The target is a YbaB/EbfC family nucleoid-associated protein from an Elusimicrobiota bacterium, possibly just one domain of it. The site in question is mostly helical and rich in methionine and alanine, with loops alongside.

Target sequence: MFEKMKQLMDMRKMAQEAERRLGETRVEKSALGGKLRIVVDGNHRVESLFIDDSLLNPAQKTVVEKALAALLTETAEAVKREAASKAMEMMKGMKLPGM

Starting nanobody: QVQLQESGGGLVQAGGSLKLSCTASGLTISDYEMGWFRQIARKKREFVASIASTGGTTNYLDSVKGRFIISRDDAKNTLYLQMNSLKPEDTAVYYCAALTAVRTGGPLRMRLYWGQGTQVTVSS

Predicted starting complex, target first:
């Protein structure tokens, strides 16, 4: 019981530190030849969004909608992997209790 | 239900080789940072190797670098550890690990899954 509680608390501490480090990272993704760009930090906080003026008209609606949906999905996956990567890096220096 | 199943352990002479496999069910390993840990009797688990889901980046415990090769086959949902030039000090239970971090509207939460382990015994 106490070993399981200690393991859970250690995982919470690791997650808190990973979250701090992730706030310092940036993921940038783009689409449509750079006319659509997003920057998100490692905690999914959107820092900036750029849409080229040539995309801001009704004729481009479907093109932008498809590209943005794909971009958001791609960005979310990249941020998720950064979180796990930071956590794995932190685990490299740890000795963990056996389960 | 998530399950990681290791296989390929056994008894081997020093200098020999073994290849460990870890097949996952209930999760897709391409979504996870994958790694191998080992537990020497009466000691805590120690990191052995990890492989990133992107970019192919690998990391190794210094004492196994150059002898062990981690790899993944996402299509087979399987992680591997090729262990060469085995030494008696490599004797341990080897565990597969899958790690991801998730956020559901609150603080970051880690999800860590372990396999049941496979015994590797290296005799001199």
């Amino acid at each position: 019981m106490f070993e399981k509680m200690k393991q859970l608390m250690d995982m919470r501490k690791m997650a808190q530190e990973a979250e701090r480090r992730l706030g310092e990272t940036r993921v940038e993704k783009s689409a449509l030849g750079g006319k659509l760009r997003i920057v998100v930090d490692g905690n999914h906080r959107v820092e900036s969004l750029f849409i080229d003026d040539s995309l801001l008209n009704p004729a481009q609606k479907t093109v932008v909608e498809k590209a943005l949906a794909a971009l958001l999905t791609e960005t979310a996956e990249a941020v998720k992997r950064e979180a796990a990567s930071k956590a794995m890096e932190m685990m490299k220096g740890m000795k963990l209790p056996g389960m | 239900q998530v399950q990681l199943q290791e296989s390929g352990g056994g008894l081997v002479q020093a200098g020999g080789s073994l290849k460990l496999s870890c097949t996952a069910s209930g999760l897709t390993i391409s979504d996870y940072e994958m790694g191998w840990f080992r537990q020497i009797a009466r000691k805590k688990r120690e990191f052995v190797a990890s492989i990133a889901s992107t970019g192919g980046t690998t990391n190794y415990l210094d004492s196994v670098k150059g002898r062990f090769i981690i790899s993944r086959d996402d299509a087979k949902n399987t992680l591997y550890l090729q262990m060469n030039s085995l030494k008696p000090e490599d004797t341990a239970v080897y565990y597969c690990a899958a790690l991801t971090a998730v956020r559901t509207g609150g603080p970051l939460r880690m999800r860590l899954y372990w396999g049941q382990g496979t015994q590797v015994t290296v005799s001199s």

Numbering runs sequentially along each chain, without an antibody scheme. Mutations are always in the binder, and the residues they contact are the target's. Every structure and outcome here is computed, and none has been checked by experiment.

Problem. The starting nanobody has no reliable pose, so R103 and M110 in CDR3 have no defined partners. What does R103Y/M110L do?

Solution. Predicted binding is greatly improved, and this becomes the best design so far. Y103 rests against target H44 and K80, and L110 against A18, L22 and A87. Leucine suits that nonpolar patch, though either mutation could be responsible.

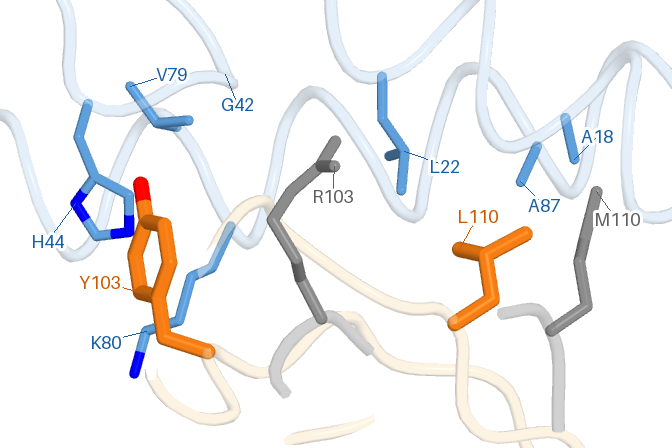
R103Y/M110L near target A18, L22, H44, K80 and A87, with old side chains gray, new ones orange and the target blue. Dashes in these pictures mark polar contacts in a single prediction; only those that persist from model to model count as bonds in the text.

Problem. In CDR3, Y103 lies against target H44 and K80, while R109 forms a salt bridge with E19. How does Y103R/R109M fare?

Solution. The predicted effect is negative. R103 takes over the E19 bridge and hydrogen-bonds to N43, but M109 finds no stable partner and L110 leaves L22. New contacts elsewhere apparently fail to compensate.

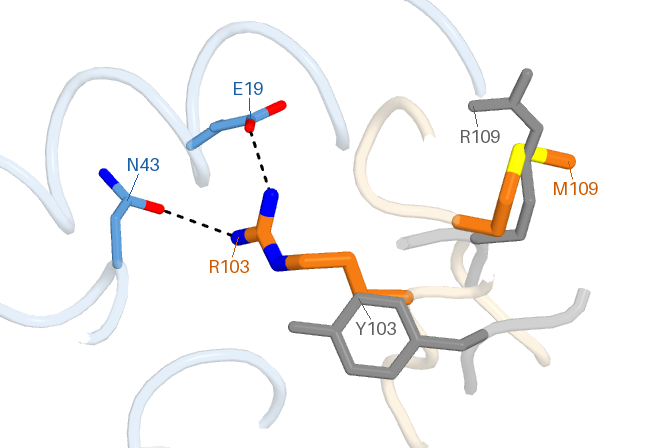
Y103R/R109M, superimposed, with target E19 and N43.

Problem. R109 pairs with target E19, and L110 covers A18, L22 and A87. What follows from R109N/L110Y?

Solution. The design is predicted to bind far more weakly and has no dependable pose. Asparagine cannot make a salt bridge, and tyrosine may overfill the leucine's spot.

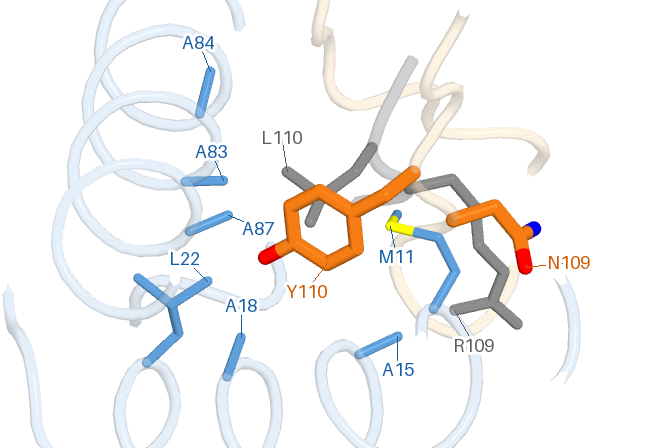
R109N/L110Y near target A18, L22 and A87.

Problem. L99, in CDR3, sits on target A87 and M88, and Y103 on H44 and K80. What about L99P/Y103F?

Solution. Predicted binding is sharply reduced, and the placement becomes uncertain. Phenylalanine removes only a hydroxyl, so proline, which constrains the backbone at the loop's base, is the likelier cause.

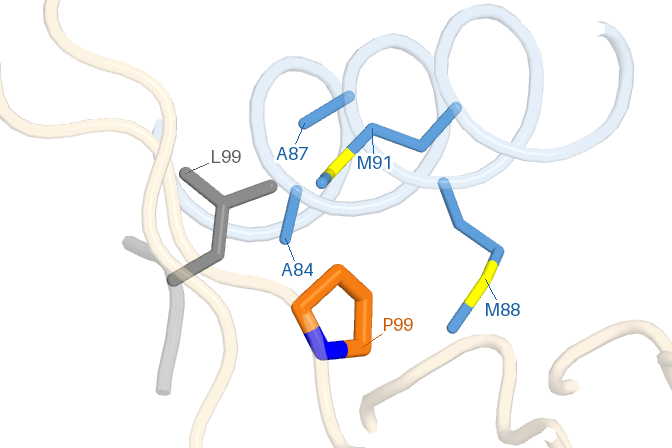
L99P beside target A84, A87, M88 and M91.

Problem. T100 in CDR3 grazes target A84, Y103 meets H44 and K80, and R109 bridges to E19. What does T100R/Y103N/R109P bring?

Solution. It is far inferior by the score, with no settled pose. A long charged side chain facing alanine, a lost ring and a proline replacing the salt bridge could each contribute.

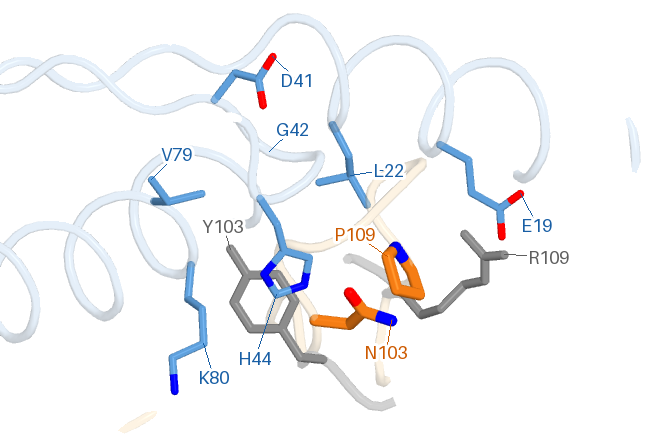
Y103N/R109P, superimposed, near target E19, H44 and K80.

Problem. L108 in CDR3 lies on target L22 and K80, Y103 on H44 and K80, and R109 pairs with E19. How does Y103H/L108K/R109M compare?

Solution. It is predicted to impair binding severely, leaving the pose unresolved. Lysine at 108 would put a charge against a leucine and near another lysine, a plausible penalty on top of losing the bridge.

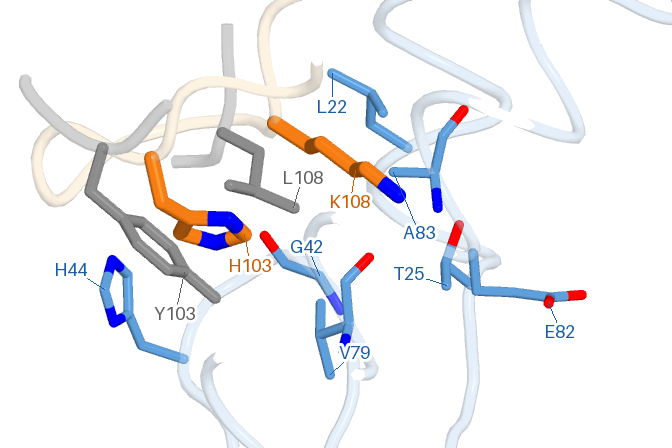
Y103H/L108K, superimposed, near target L22, H44 and V79.

Problem. S53 in CDR2 brushes target R81, T100 brushes A84, and L110 contacts A18, L22 and A87. What is the effect of S53Q/T100W/L110I?

Solution. The predicted effect is strongly negative, and no trustworthy pose emerges. Tryptophan may be too bulky against the helix, and isoleucine branches differently from leucine, but the causes cannot be separated.

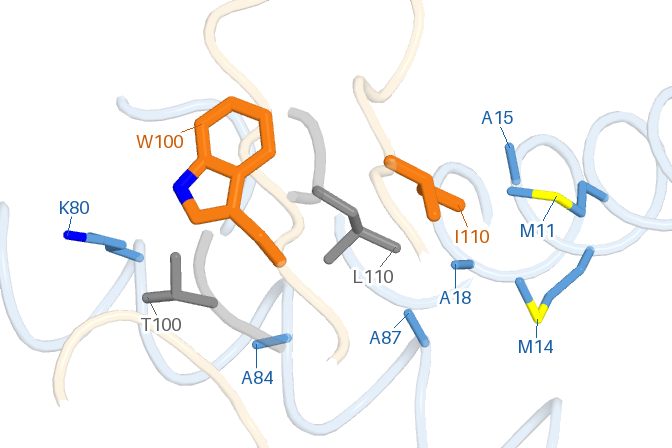
T100W/L110I near target A18, K80, A84 and A87.

Problem. G35 in CDR1 and N59 in CDR2 make only glancing contact with target M88 and K92, respectively. What happens with G35L/N59H?

Solution. Predicted binding falls steeply, and the pose is uncertain. Glycine may leave room for M88 that a side chain would take away.

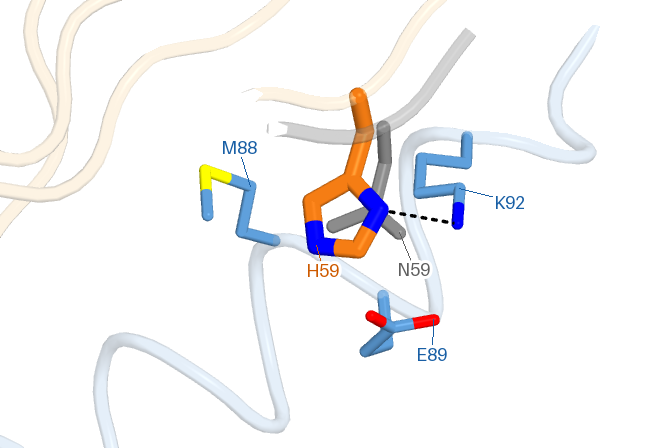
N59H beside target M88, E89 and K92.

Problem. Y103 rests on target H44 and K80, and P107 in CDR3 skims G42 and N43. Where does Y103D/P107I lead?

Solution. Predicted binding is essentially unchanged, so the best design so far stands. D103 hydrogen-bonds to H44, while I107 has no lasting contact. A polar bond can apparently substitute for ring packing beside this target loop.

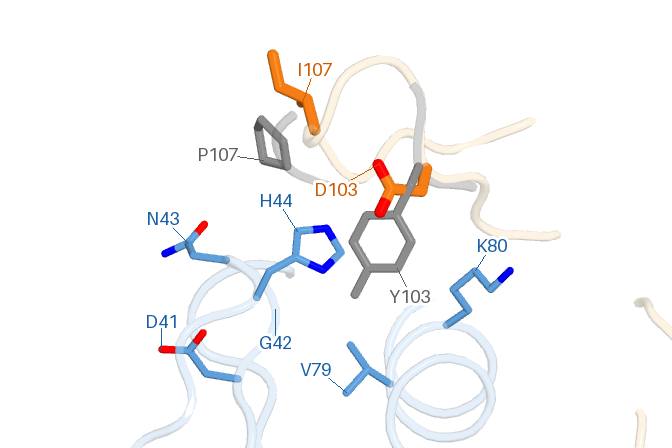
Y103D/P107I near target G42, N43, H44 and K80.

Problem. G35 just reaches target M88, and A101 in CDR3 lightly meets K80, A83 and A84. What does G35S/A101Q do?

Solution. The design is predicted to bind much more weakly and cannot be placed reliably. Both residues grow, so their light contacts may reflect tight spaces.

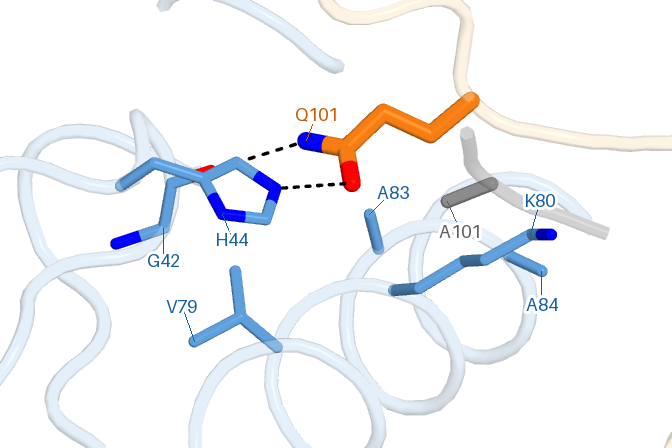
A101Q beside target K80, A83 and A84.

Problem. A101 skims target K80, A83 and A84, while the backbone of G106 in CDR3 hydrogen-bonds to H44. How does A101G/G106Y fare?

Solution. It is inferior by the score. G101 still grazes K80 and A84, but Y106 only brushes N43, without the hydrogen bond. Binder L112 also leaves M91, although T54 and L99 gain contacts. Glycine at 106 may permit a backbone shape that tyrosine resists.

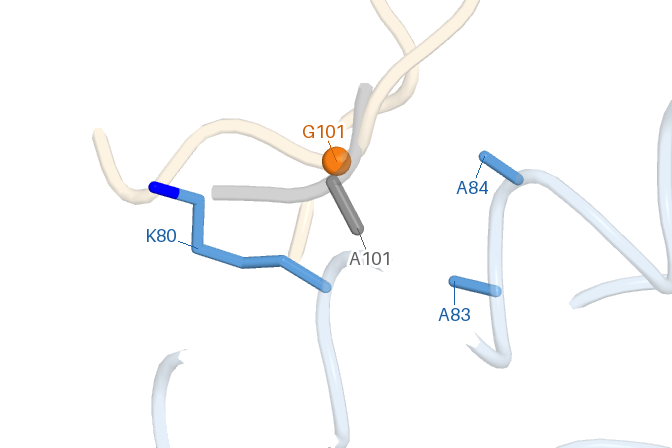
A101G beside target K80, A83 and A84.

Problem. S53 grazes target R81, L108 lies on L22 and K80, and L112 in CDR3 lies on M91. What comes of S53D/L108N/L112K?

Solution. Predicted binding is greatly reduced, with no firm pose. Two hydrophobic contacts turn polar, which probably outweighs any attraction between aspartate and R81.

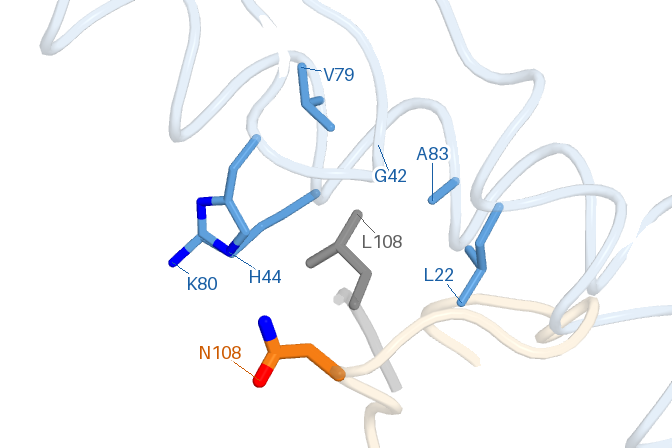
L108N, superimposed, near target L22, V79, K80 and A83.

Problem. E33 in CDR1 lies along target A84, S85 and M88, and G35 is just within reach of M88. What about E33S/G35W?

Solution. It is predicted to impair binding heavily, and the pose is undefined. Three replacements of G35 now accompany large losses, suggesting crowding, though none is tested alone.

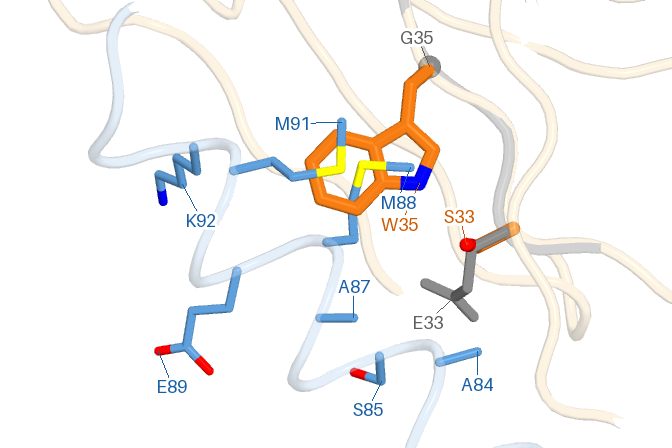
E33S/G35W, superimposed, near target A84, S85 and M88.

Problem. E33 contacts target A84, S85 and M88, and L99 contacts A87 and M88. How does E33V/L99I compare?

Solution. The predicted effect is negative. I99 keeps both partners, while V33 holds A84 and M88 but misses S85. Shorter reach may matter, as may branching close to the backbone.

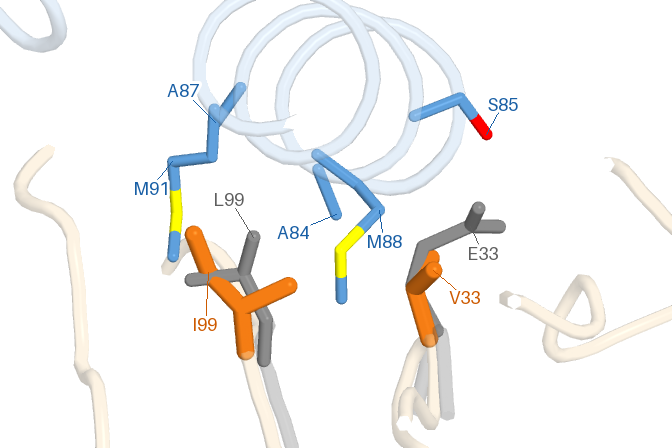
E33V/L99I against target A84, S85, A87 and M88.

Problem. S53 and T100 brush target R81 and A84, respectively, and L108 sits on L22 and K80. What does S53G/T100V/L108N yield?

Solution. The design is far inferior by the score and lacks a credible pose. As with the earlier polar replacements at 108, losing nonpolar contact with L22 is a likely contributor.

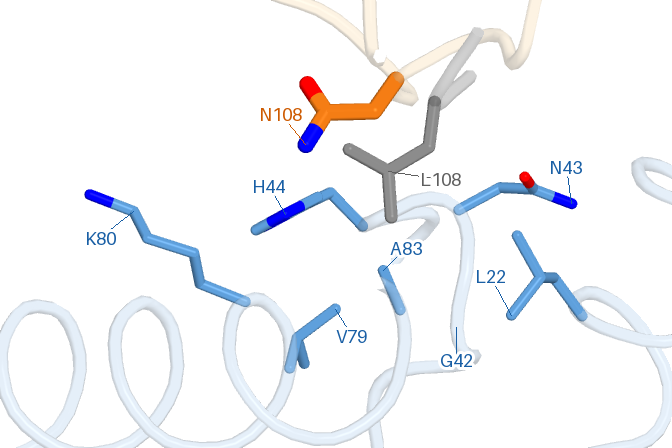
L108N near target L22, H44, V79 and K80.

Problem. L99 presses on target A87 and M88, and L112 on M91. What follows from L99S/L112N?

Solution. Predicted binding is much reduced, and the placement is unreliable. Small polar side chains probably make poor partners for this stretch of alanine and methionine.

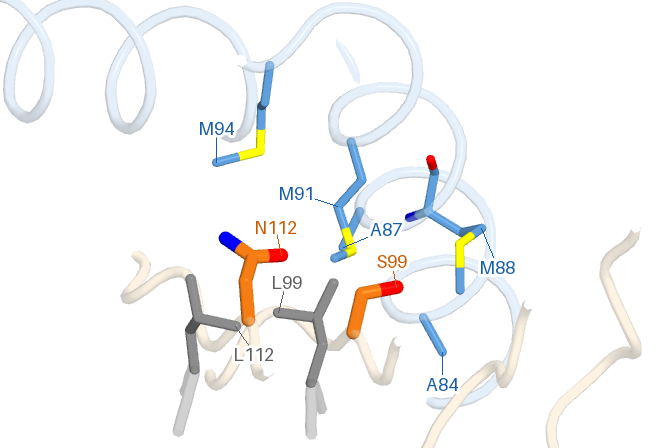
L99S/L112N near target A87, M88, M91 and M94.

Problem. Again L99 meets target A87 and M88, and L112 meets M91. What follows from L99A/L112F?

Solution. The design is predicted to bind more tightly and becomes the best design so far. The pose shifts. A99 keeps both partners, while F112 reaches A87 and five methionines: M11, M14, M90, M91 and M94. Binder F37, T54 and A97 gain contacts with K92, R81 and M91, respectively, while F37 and binder K44 leave L96, and K44 also leaves K95. Flexible methionines mold well around an aromatic ring, and alanine may make room for the shift, though neither mutation is isolated.

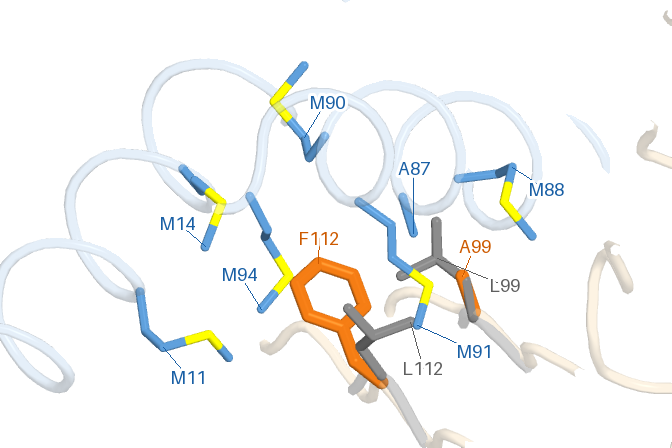
L99A/L112F, superimposed, with target M11, M14, A87, M88, M90, M91 and M94.

Problem. In CDR3, Y103 now rests on target H44, R111 has no regular partner, and Y113 grazes M91. What does Y103H/R111L/Y113L do?

Solution. Predicted binding is improved, making this the best design so far. H103 nestles against N43 and H44 and hydrogen-bonds to N43, while T100 gains packing on A84 and L108 on L22. Contacts at 111 and 113 are unchanged. Histidine's polar ring plausibly suits this loop, but it also appeared in a design that fell sharply, and the leucines may act indirectly.

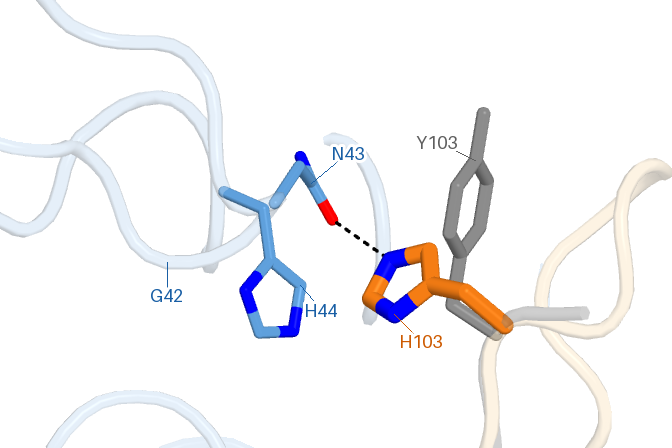
Y103H beside target G42, N43 and H44.

Problem. In CDR2, S53 skims target R81 and T54 packs against it, while H103 engages N43 and H44. How does S53V/T54I/H103Y fare?

Solution. The predicted effect is strongly negative. V53 grazes R81 and A84, and I54 stays on R81, but Y103 holds no stable contact. L110 loses A87 and F112 loses M90, although binder Q39 gains M99. Losing the N43 hydrogen bond and loosening the hydrophobic packing may both count.

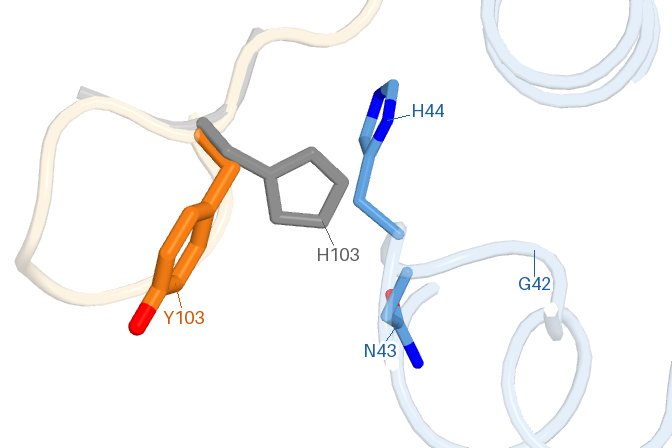
H103Y beside target G42, N43 and H44.

The best design overall carries L99A/R103H/M110L/R111L/L112F/Y113L. It is predicted to bind far more tightly than the start, with a moderately confident interface.

Final sequence: QVQLQESGGGLVQAGGSLKLSCTASGLTISDYEMGWFRQIARKKREFVASIASTGGTTNYLDSVKGRFIISRDDAKNTLYLQMNSLKPEDTAVYYCAAATAVHTGGPLRLLFLWGQGTQVTVSS

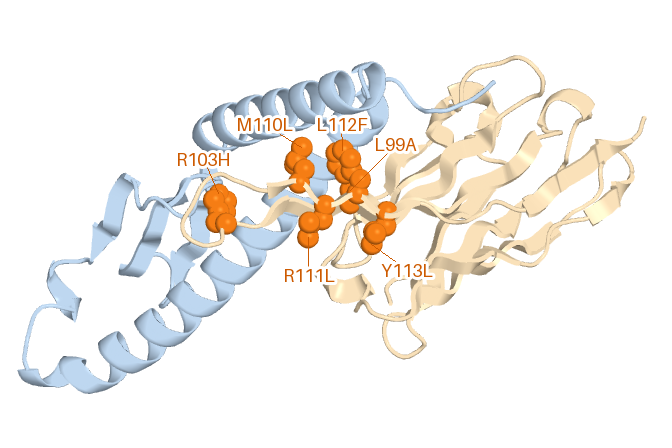
The final complex, with the target pale blue, the binder pale orange and side chains that differ from the start as orange spheres.

The predictions favor a hydrophobic CDR3 spread across the target's helices, although every mutation was judged in company with others. In the final model, binder F112 sits among the methionines, L110 covers M14, A15, A87 and M90, and L108 covers A18, E19 and L22. Small residues at 99 to 101 fit against A83, A84, A87 and M88. Framework F37 and W114 extend the packing to M91 and L96.

At the edges, the predictions favor polar side chains: H103 hydrogen-bonding to target N43, D31 forming a salt bridge with K80, E33 along A84 and S85, and T54 on R81. They also favor keeping G35, S53, G106 and R109, although R109's bridge to E19 is not among the final contacts. They disfavor polar residues at 108 and 112, proline or serine at 99, and added bulk at 35, 100 and 101.